# Minibinder variants against a methylated-DNA-[protein]-cysteine S-methyltransferase domain protein

The target is a methylated-DNA-[protein]-cysteine S-methyltransferase DNA binding domain-containing protein from unclassified Hyphomicrobiales.

Target sequence: MSDKKSWIEKLKSARPHEVTKAPMPIGGAKKGDRLLIPSPQILEDEIRAIPEGQSRDIEQLRATLAAKFGAVATCPIATGIQLRAVAEAAYESLGAGATLQDIAPFWRVLDGSEPITRKLSCGPEFITRRRAFEGVETIDPVIDEEAARRERYNSKSLWA

Starting binder: MTKKEVIKEFKEDVEDLKKFVKKHIKQLPSDGGGEEIEDALEAAEDEFLDLIFQFIEKLKKAED

Folding the sequences together gives this model.
Amino acid sequence: MSDKKSWIEKLKSARPHEVTKAPMPIGGAKKGDRLLIPSPQILEDEIRAIPEGQSRDIEQLRATLAAKFGAVATCPIATGIQLRAVAEAAYESLGAGATLQDIAPFWRVLDGSEPITRKLSCGPEFITRRRAFEGVETIDPVIDEEAARRERYNSKSLWA
Amino acid sequence: MTKKEVIKEFKEDVEDLKKFVKKHIKQLPSDGGGEEIEDALEAAEDEFLDLIFQFIEKLKKAED
Repeated sequence: MSDKKSWIEKLKSARPHEVTKAPMPIGGAKKGDRLLIPSPQILEDEIRAIPEGQSRDIEQLRATLAAKFGAVATCPIATGIQLRAVAEAAYESLGAGATLQDIAPFWRVLDGSEPITRKLSCGPEFITRRRAFEGVETIDPVIDEEAARRERYNSKSLWA
Repeated sequence: MTKKEVIKEFKEDVEDLKKFVKKHIKQLPSDGGGEEIEDALEAAEDEFLDLIFQFIEKLKKAED
């Protein structure tokens, strides 16, 4: 590992958004439907548009972007990658002296139920506290993601 | 659709999703950590599950 790029640097080098044809059913699109591959910039713009005291879940965010860019759906894979990058870059900016009002308010999208939240450098308590401060529903990180994963895998085992 | 056609479609969709995930991973910065790869794989798992659920529903409705 030579010099690892900062999250802010990764955002600056990110590919632009594009609308493509879905290669198979994905994110609510059928094969051949227009599928938005979001950039971190368009995600950040939508996150910044969420007023204090409000929230959007990731599905709502994807739907808004799809409509805005004339697509049937927004790619959930690219959204997962880029949403983490947006959140990490925002927290990095905060540590570098930005104010909470200056950064993308990622806590209005992410909550304790999201796997991404447990990976974030800020920790899940940062998100819980910010959501509570703004009067937005907090979702307990104690929600058992392992149990939810087991239940999904148990559905798969009905195939054996 | 027949059950045979539903199965064939599912196999093609799984292969296409796999190729699509590889494309996203290949486009990630080469000097990035494994974090983005892990994020892509987690999102891909959810999409594989969605394909499986769609397949089950189509199979229930399929004719021989």

All structures and binding effects here come from computation, not measurement.

1. Asp16Trp changes a residue in the binder's first helix that rests against target Met24, and Gly33Asp changes one in the second helix that grazes target Lys4. What the pair produces is weaker predicted binding, so the starting design remains the current lead. Trp16 adds contact with target Pro23 and Asp33 forms a salt bridge with Lys4, but binder Glu36 loses target Trp7 and Lys10. Such losses may outweigh the gains.

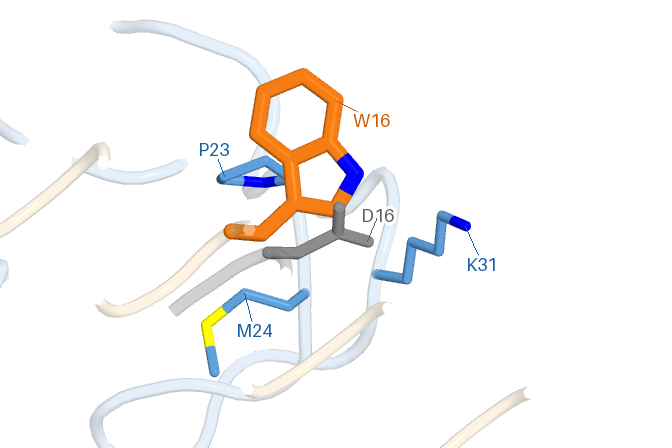
Asp16Trp near target Pro23, Met24 and Lys31, with the old side chain gray, the new one orange and target residues blue. The close-ups each come from a single predicted structure, whose polar contacts are dashed; the description keeps to bonds found in a majority of the models.

2. Ala43Leu and Leu49Lys alter second-helix residues that touch target Ile77 and Lys156, respectively. In simulations of the complex, this variant is predicted to bind more favorably, and it becomes the current lead. Leu43 spans Ile77, Gly80 and Ile81 on a target helix, while Lys49 finds no lasting partner. Fuller coverage of this hydrophobic patch is the likely reason, although neither mutation is tested alone.

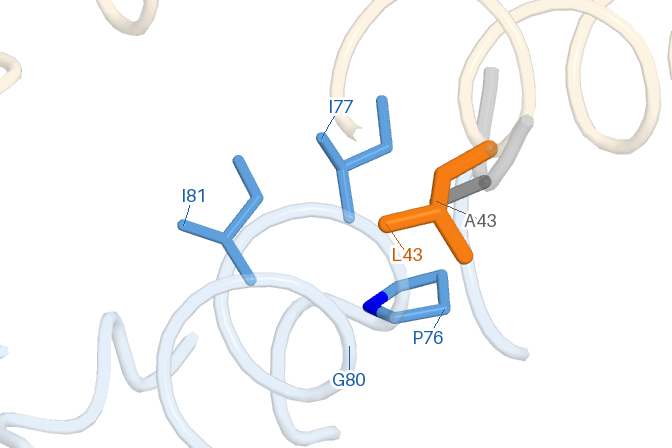
Ala43Leu beside target Pro76, Ile77, Gly80 and Ile81.

3. Asp13Asn changes a first-helix residue lying against Met24 and Pro25 in a target loop, and Glu15Lys changes one with no stable contact. If both were made, binding would probably be about the same, and they are not kept. Asn13 retains both contacts and Lys15 makes none, suggesting that neither original charge matters much.

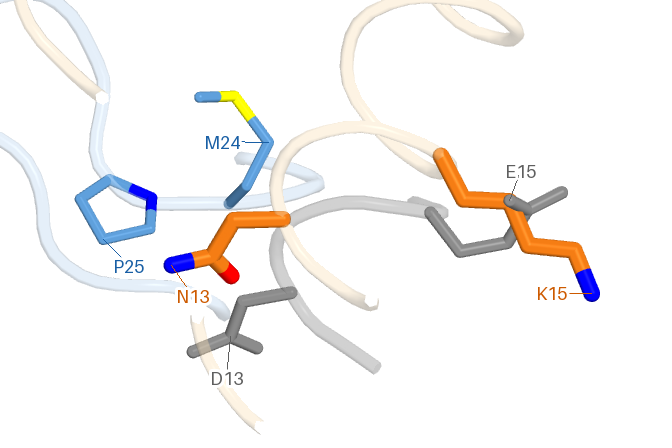
Asp13Asn and Glu15Lys, with target Met24 and Pro25.

4. Asp13Glu lengthens the side chain on target Met24 and Pro25, while Glu35Lys reverses a second-helix charge paired with target Arg84. The predicted result is much weaker binding, and the variant is dropped. The binder shifts, Glu13 only brushes Met24, and Lys35 has no partner. Repulsion from Arg84 is plausible, but poorer packing on the loop may also contribute.

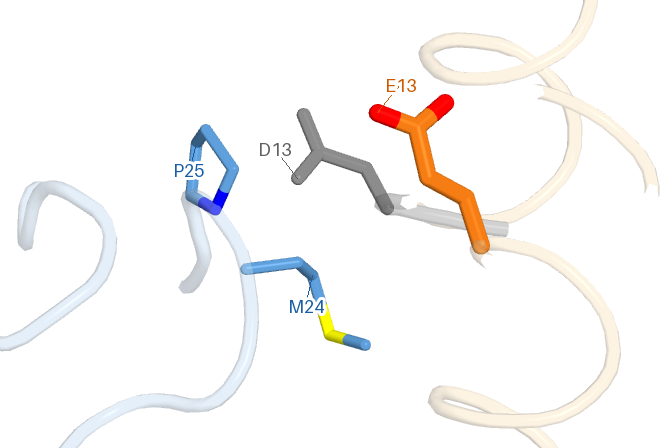
Asp13Glu beside target Met24 and Pro25.

5. Val21His and Ala44Ser change one residue in each binder helix, both at the fringe of target Ile77. In simulations, the variant is predicted to bind far less favorably than the current lead, and it is discarded. No reliable binding arrangement emerges, so new contacts cannot be assigned. Larger or more polar side chains here may disturb how the two helices fit together over Ile77.

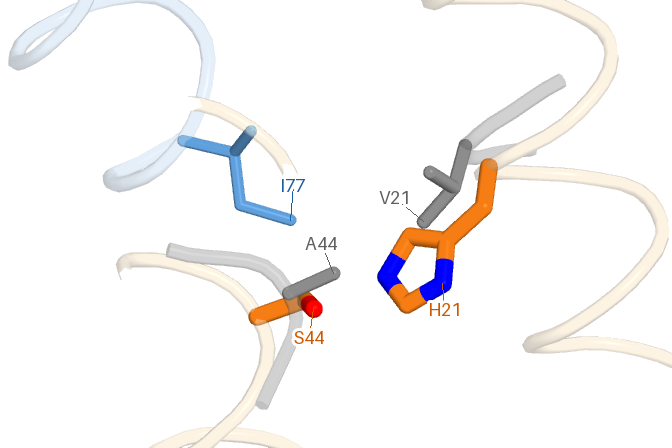
Val21His and Ala44Ser near target Ile77.

6. Asp46Gly and Lys49Gln replace second-helix residues that have no persistent target contact. With these mutations, binding would probably be essentially untouched, and the current lead stands. Neither new residue engages the target, which fits the lack of effect.

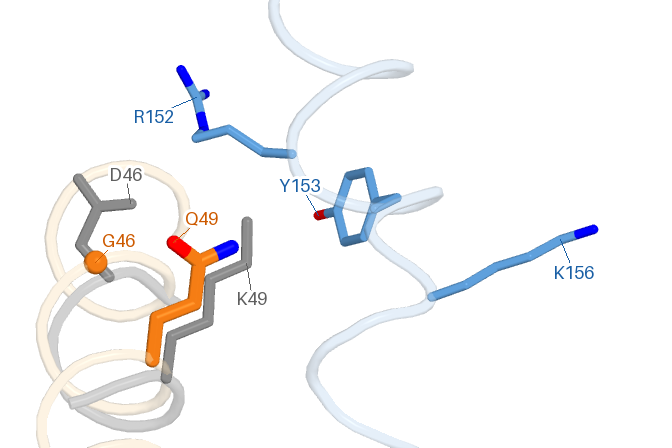
Asp46Gly and Lys49Gln, with target Arg152, Tyr153 and Lys156.

7. Asp39Lys replaces a second-helix acid that bridges target Arg84 and Lys119, and Ala40Val enlarges its neighbor, which lightly touches target Ile77 and Ile81. Together they give weaker predicted binding and are not kept. Lys39 lies against target Ile116 instead, and Val40 against Ile81. Trading salt bridges for a positive charge near basic residues is the likelier cost, though the valine's effect cannot be separated.

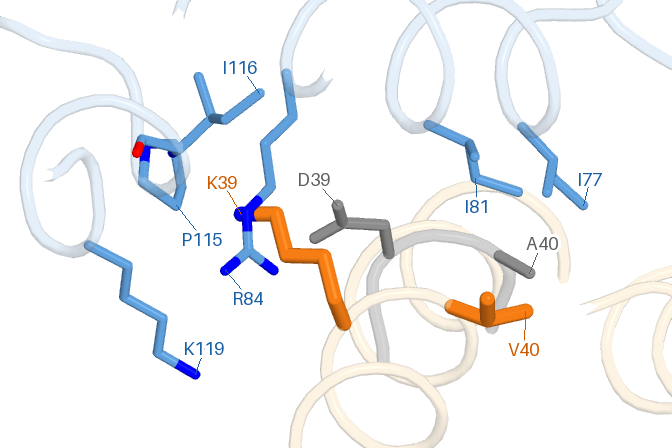
Asp39Lys and Ala40Val among target Ile77, Ile81, Arg84, Ile116 and Lys119.

8. Asp13Asn, at the contact with target Met24 and Pro25, is combined with Phe53Asp, which replaces a second-helix ring touching target Lys156. The modelled variant binds about as favorably as the current lead, which stays. Asn13 keeps only Met24, and Asp53 has no regular contact, so the ring seems to add little.

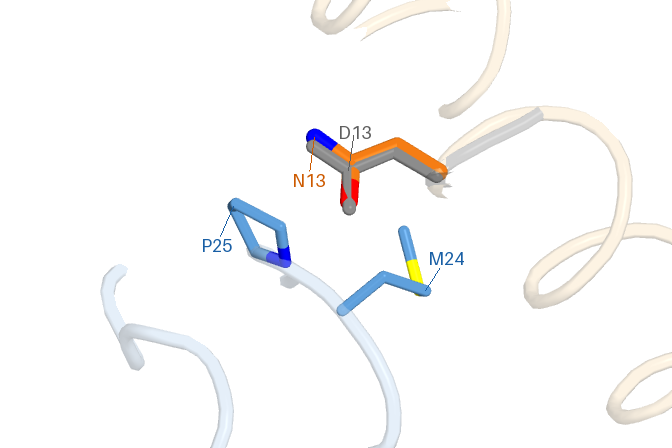
Asp13Asn next to target Met24 and Pro25.

9. Pro29Tyr changes a residue in the binder's connecting loop that skims target Lys10 and Ser13. Glu47Trp changes a second-helix residue seated against target Ile26, Pro76 and Ile77. If both were made, binding would probably be severely compromised, so neither is retained. The complex cannot be modelled with confidence. Tryptophan may fit poorly between the target's loop and helix, or losing proline may reshape the binder's own loop.

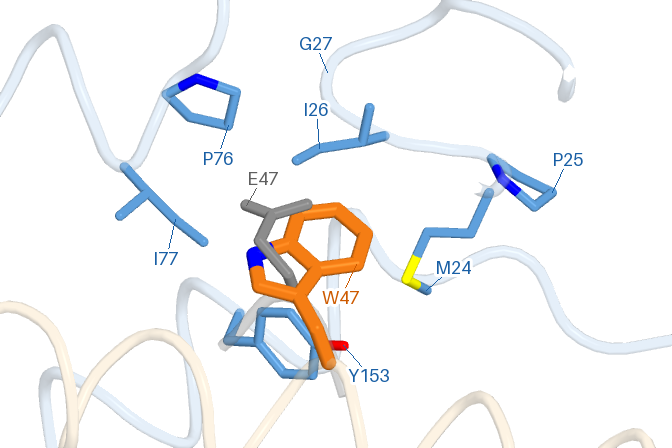
Glu47Trp with target residues including Ile26, Gly27, Pro76 and Ile77.

10. Glu38Arg and Glu45Leu remove second-helix acids, the first just reaching target Lys119 and the second without a settled contact. What they produce is roughly unaltered predicted binding, and the current lead is kept. Neither replacement holds on to the target, suggesting that these acids are peripheral.

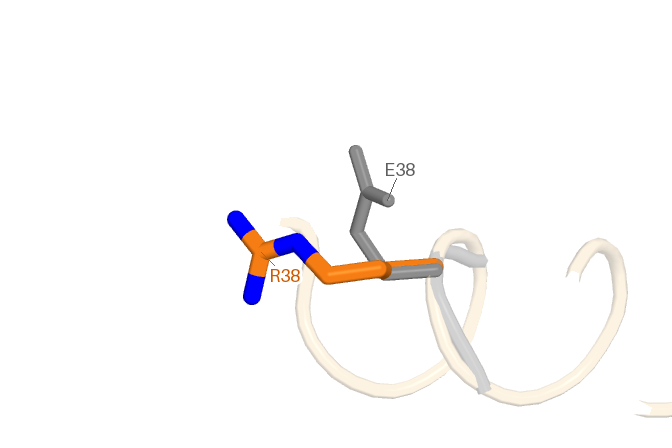
Glu38Arg, with no target residue close enough to be drawn.

11. Glu36Thr shortens a second-helix side chain that forms a salt bridge with target Lys10, and Lys60Leu alters a residue with no regular target contact. From simulations, this variant is expected to bind less favorably, and it is set aside. Thr36 scarcely reaches target Ile81, and Leu60 makes no lasting contact. Threonine probably gives up the charge pair without offering enough packing in return.

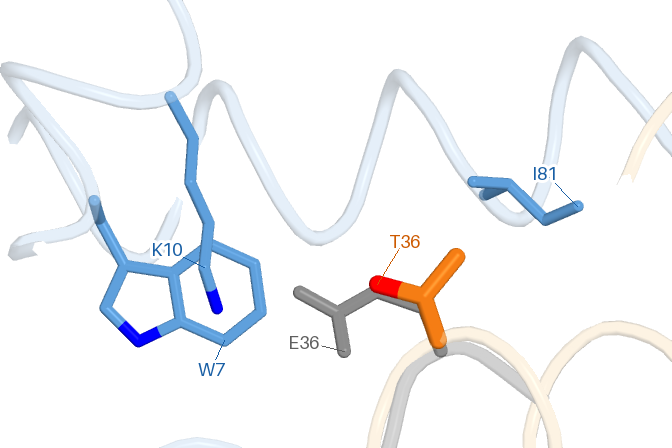
Glu36Thr near target Trp7, Lys10 and Ile81.

12. Glu35Leu and Glu42Pro replace second-helix acids paired with target Arg84 and Lys119, respectively. With both in place, binding would probably be compromised, and they are not carried forward. Leu35 meets target Trp7 and Pro42 only grazes Lys119. The lost salt bridges could explain the result, as could proline's tendency to distort a helix.

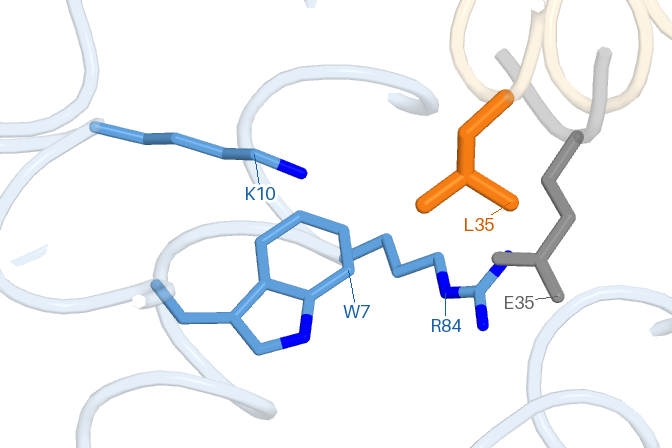
Glu35Leu near target Trp7, Lys10 and Arg84.

13. Glu36Tyr replaces the partner of target Lys10, and Glu47Tyr replaces the residue against target Ile26, Pro76 and Ile77. The pair yields much weaker predicted binding and is dropped. Tyr36 lies on Trp7 and Ile81, while Tyr47 keeps Ile26 and Pro76 but loses Ile77. Binder Asp13 and Asp16 also let go of target Met24, suggesting that one or both rings unseat the first helix from the target loop.

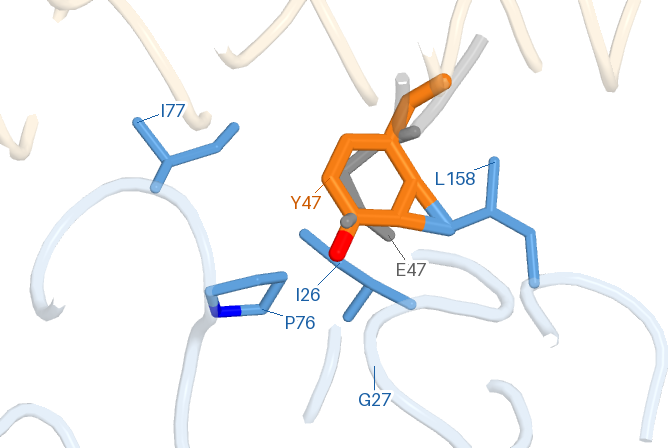
Glu47Tyr beside target Ile26, Gly27, Pro76 and Ile77.

14. Phe20His changes a first-helix ring that contacts target Pro23, Met24, Ile26, Leu35, Ile37 and Cys75, and Glu36Leu replaces the acid paired with target Lys10. In simulations, the variant is predicted to bind more favorably, and it becomes the current lead. His20 keeps only Pro23 and Cys75, while binder His24 gains target Ile37 and Ile77. Leu36 nestles against target Trp7, Ile81 and Arg84. Its nonpolar packing may more than repay the lost salt bridge, but the credit cannot be divided between the mutations.

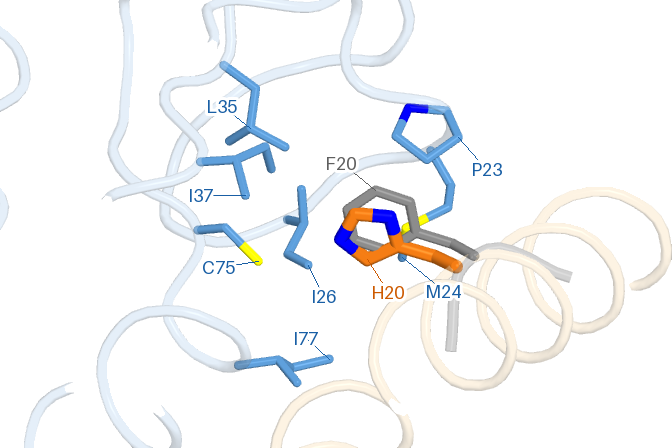
Phe20His among target Pro23, Met24, Ile26, Leu35, Ile37, Cys75 and Ile77.

15. Leu17Val shortens a first-helix residue on target Met24, and Glu47Leu replaces the acid against target Ile26, Pro76 and Ile77. If both were made, binding would probably be badly compromised, so the current lead stays. Val17 still touches Met24, but Leu47 retains only Ile26. As with tryptophan and tyrosine, replacing Glu47 accompanies a large predicted loss. Glutamate's flexible shape and polar tip may suit this site, though each replacement comes with another mutation.

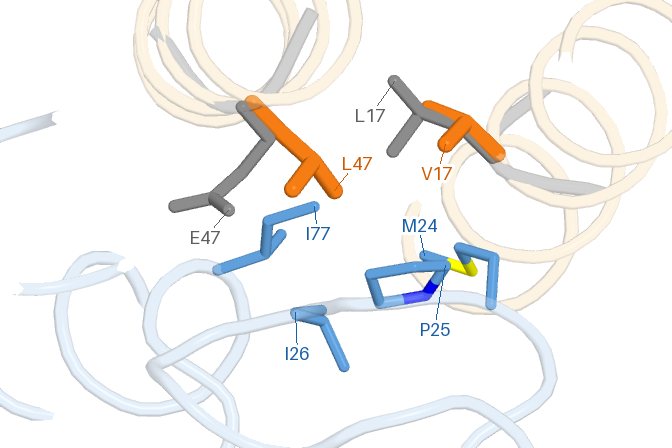
Leu17Val and Glu47Leu near target Met24, Pro25, Ile26 and Ile77, with the old binder laid onto the new pose.

16. Glu12Asp and Ile52Val trim one side chain in each helix, neither in sustained contact with the target. Predicted binding comes out about the same, and the mutations are not kept. The shorter residues also stay clear of the interface.

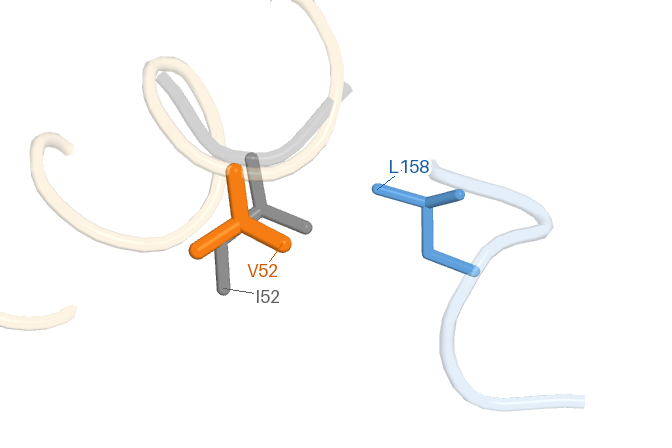
Ile52Val near target Leu158.

17. Asp13Asn, on target Met24 and Pro25, is paired with Ile52Val, away from the contact surface. The simulated variant is expected to bind about as favorably as the current lead and does not replace it. Asn13 preserves both contacts and Val52 makes none, consistent with their earlier neutral results.

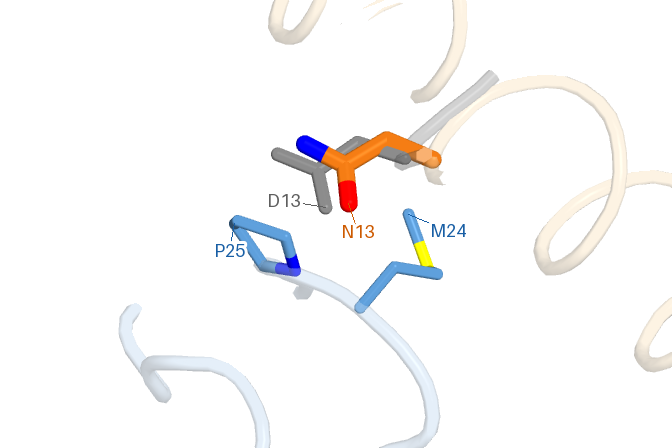
Asp13Asn alongside target Met24 and Pro25.

18. Asp16Gly removes a side chain that now touches target Pro23 and Met24 and forms a salt bridge with Lys31. Phe53Asp replaces a ring now resting on target Leu158. With both mutations, binding would probably be little changed, and the current lead stands. Gly16 only skims Pro23 and Met24, and Asp53 has no partner. The lost contacts appear dispensable, though the structure does not show why.

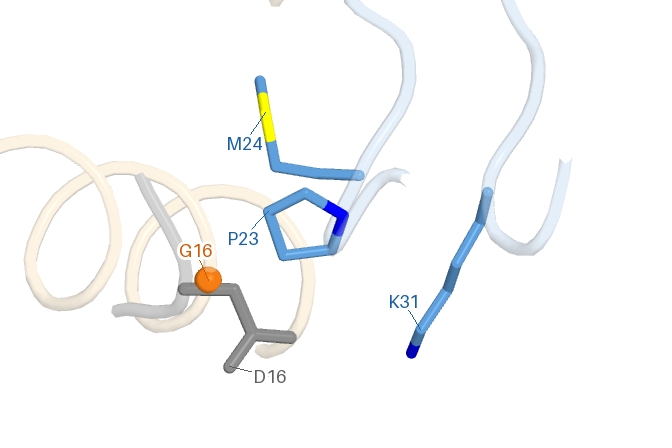
Asp16Gly beside target Pro23, Met24 and Lys31.

19. Asp13Asn again changes the residue on target Met24 and Pro25, this time with Glu63Ser in the binder's tail, which has no stable target contact. The outcome is nearly unaltered predicted binding, and neither is kept. Asn13 holds Met24 and Ser63 stays free, again suggesting that position 13 needs no charge.

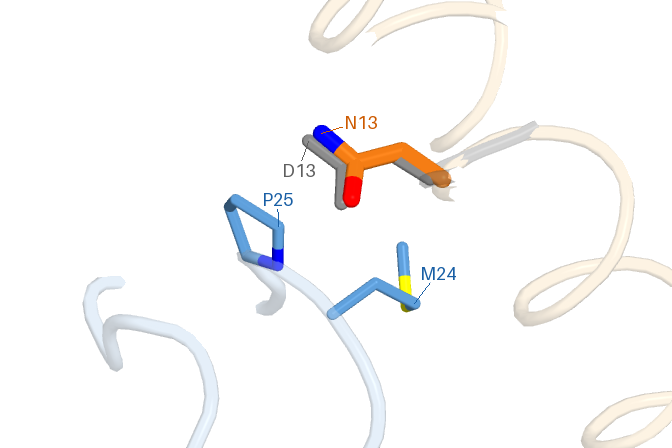
Asp13Asn with target Met24 and Pro25.

The best design overall is variant 14, carrying Phe20His, Glu36Leu, Ala43Leu and Leu49Lys. It is predicted to bind better than the starting design, with a confidently modelled interface.

Final binder: MTKKEVIKEFKEDVEDLKKHVKKHIKQLPSDGGGELIEDALELAEDEFKDLIFQFIEKLKKAED

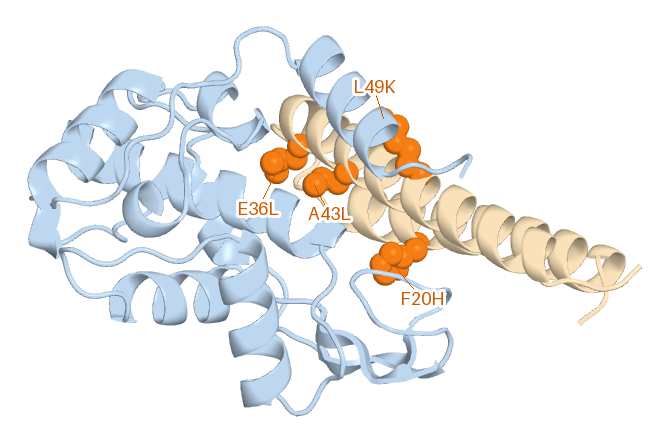
The final complex, with the target pale blue, the binder pale orange and side chains that differ from the start as orange spheres.

The predictions favor a binder that covers the target's hydrophobic surface around Trp7, Ile77, Gly80 and Ile81, with leucine at binder positions 36 and 43. They also favor keeping Glu47 against target Ile26, Pro76 and Ile77, and acids at 35, 39 and 42 facing target Arg84 and Lys119. The first helix should stay seated along target Pro23 to Pro25, where position 13 accepts aspartate or asparagine and position 20 accommodates histidine. Binder positions 12, 15, 38, 45, 46, 49, 52, 53 and 63 tolerate the changes seen in the neutral variants.

The predictions disfavor lysine at 35 or 39, proline at 42, aromatic residues or leucine at 47, threonine or tyrosine at 36, and larger polar residues at 21 and 44. Because every variant carries two mutations, these preferences for individual positions remain inferences.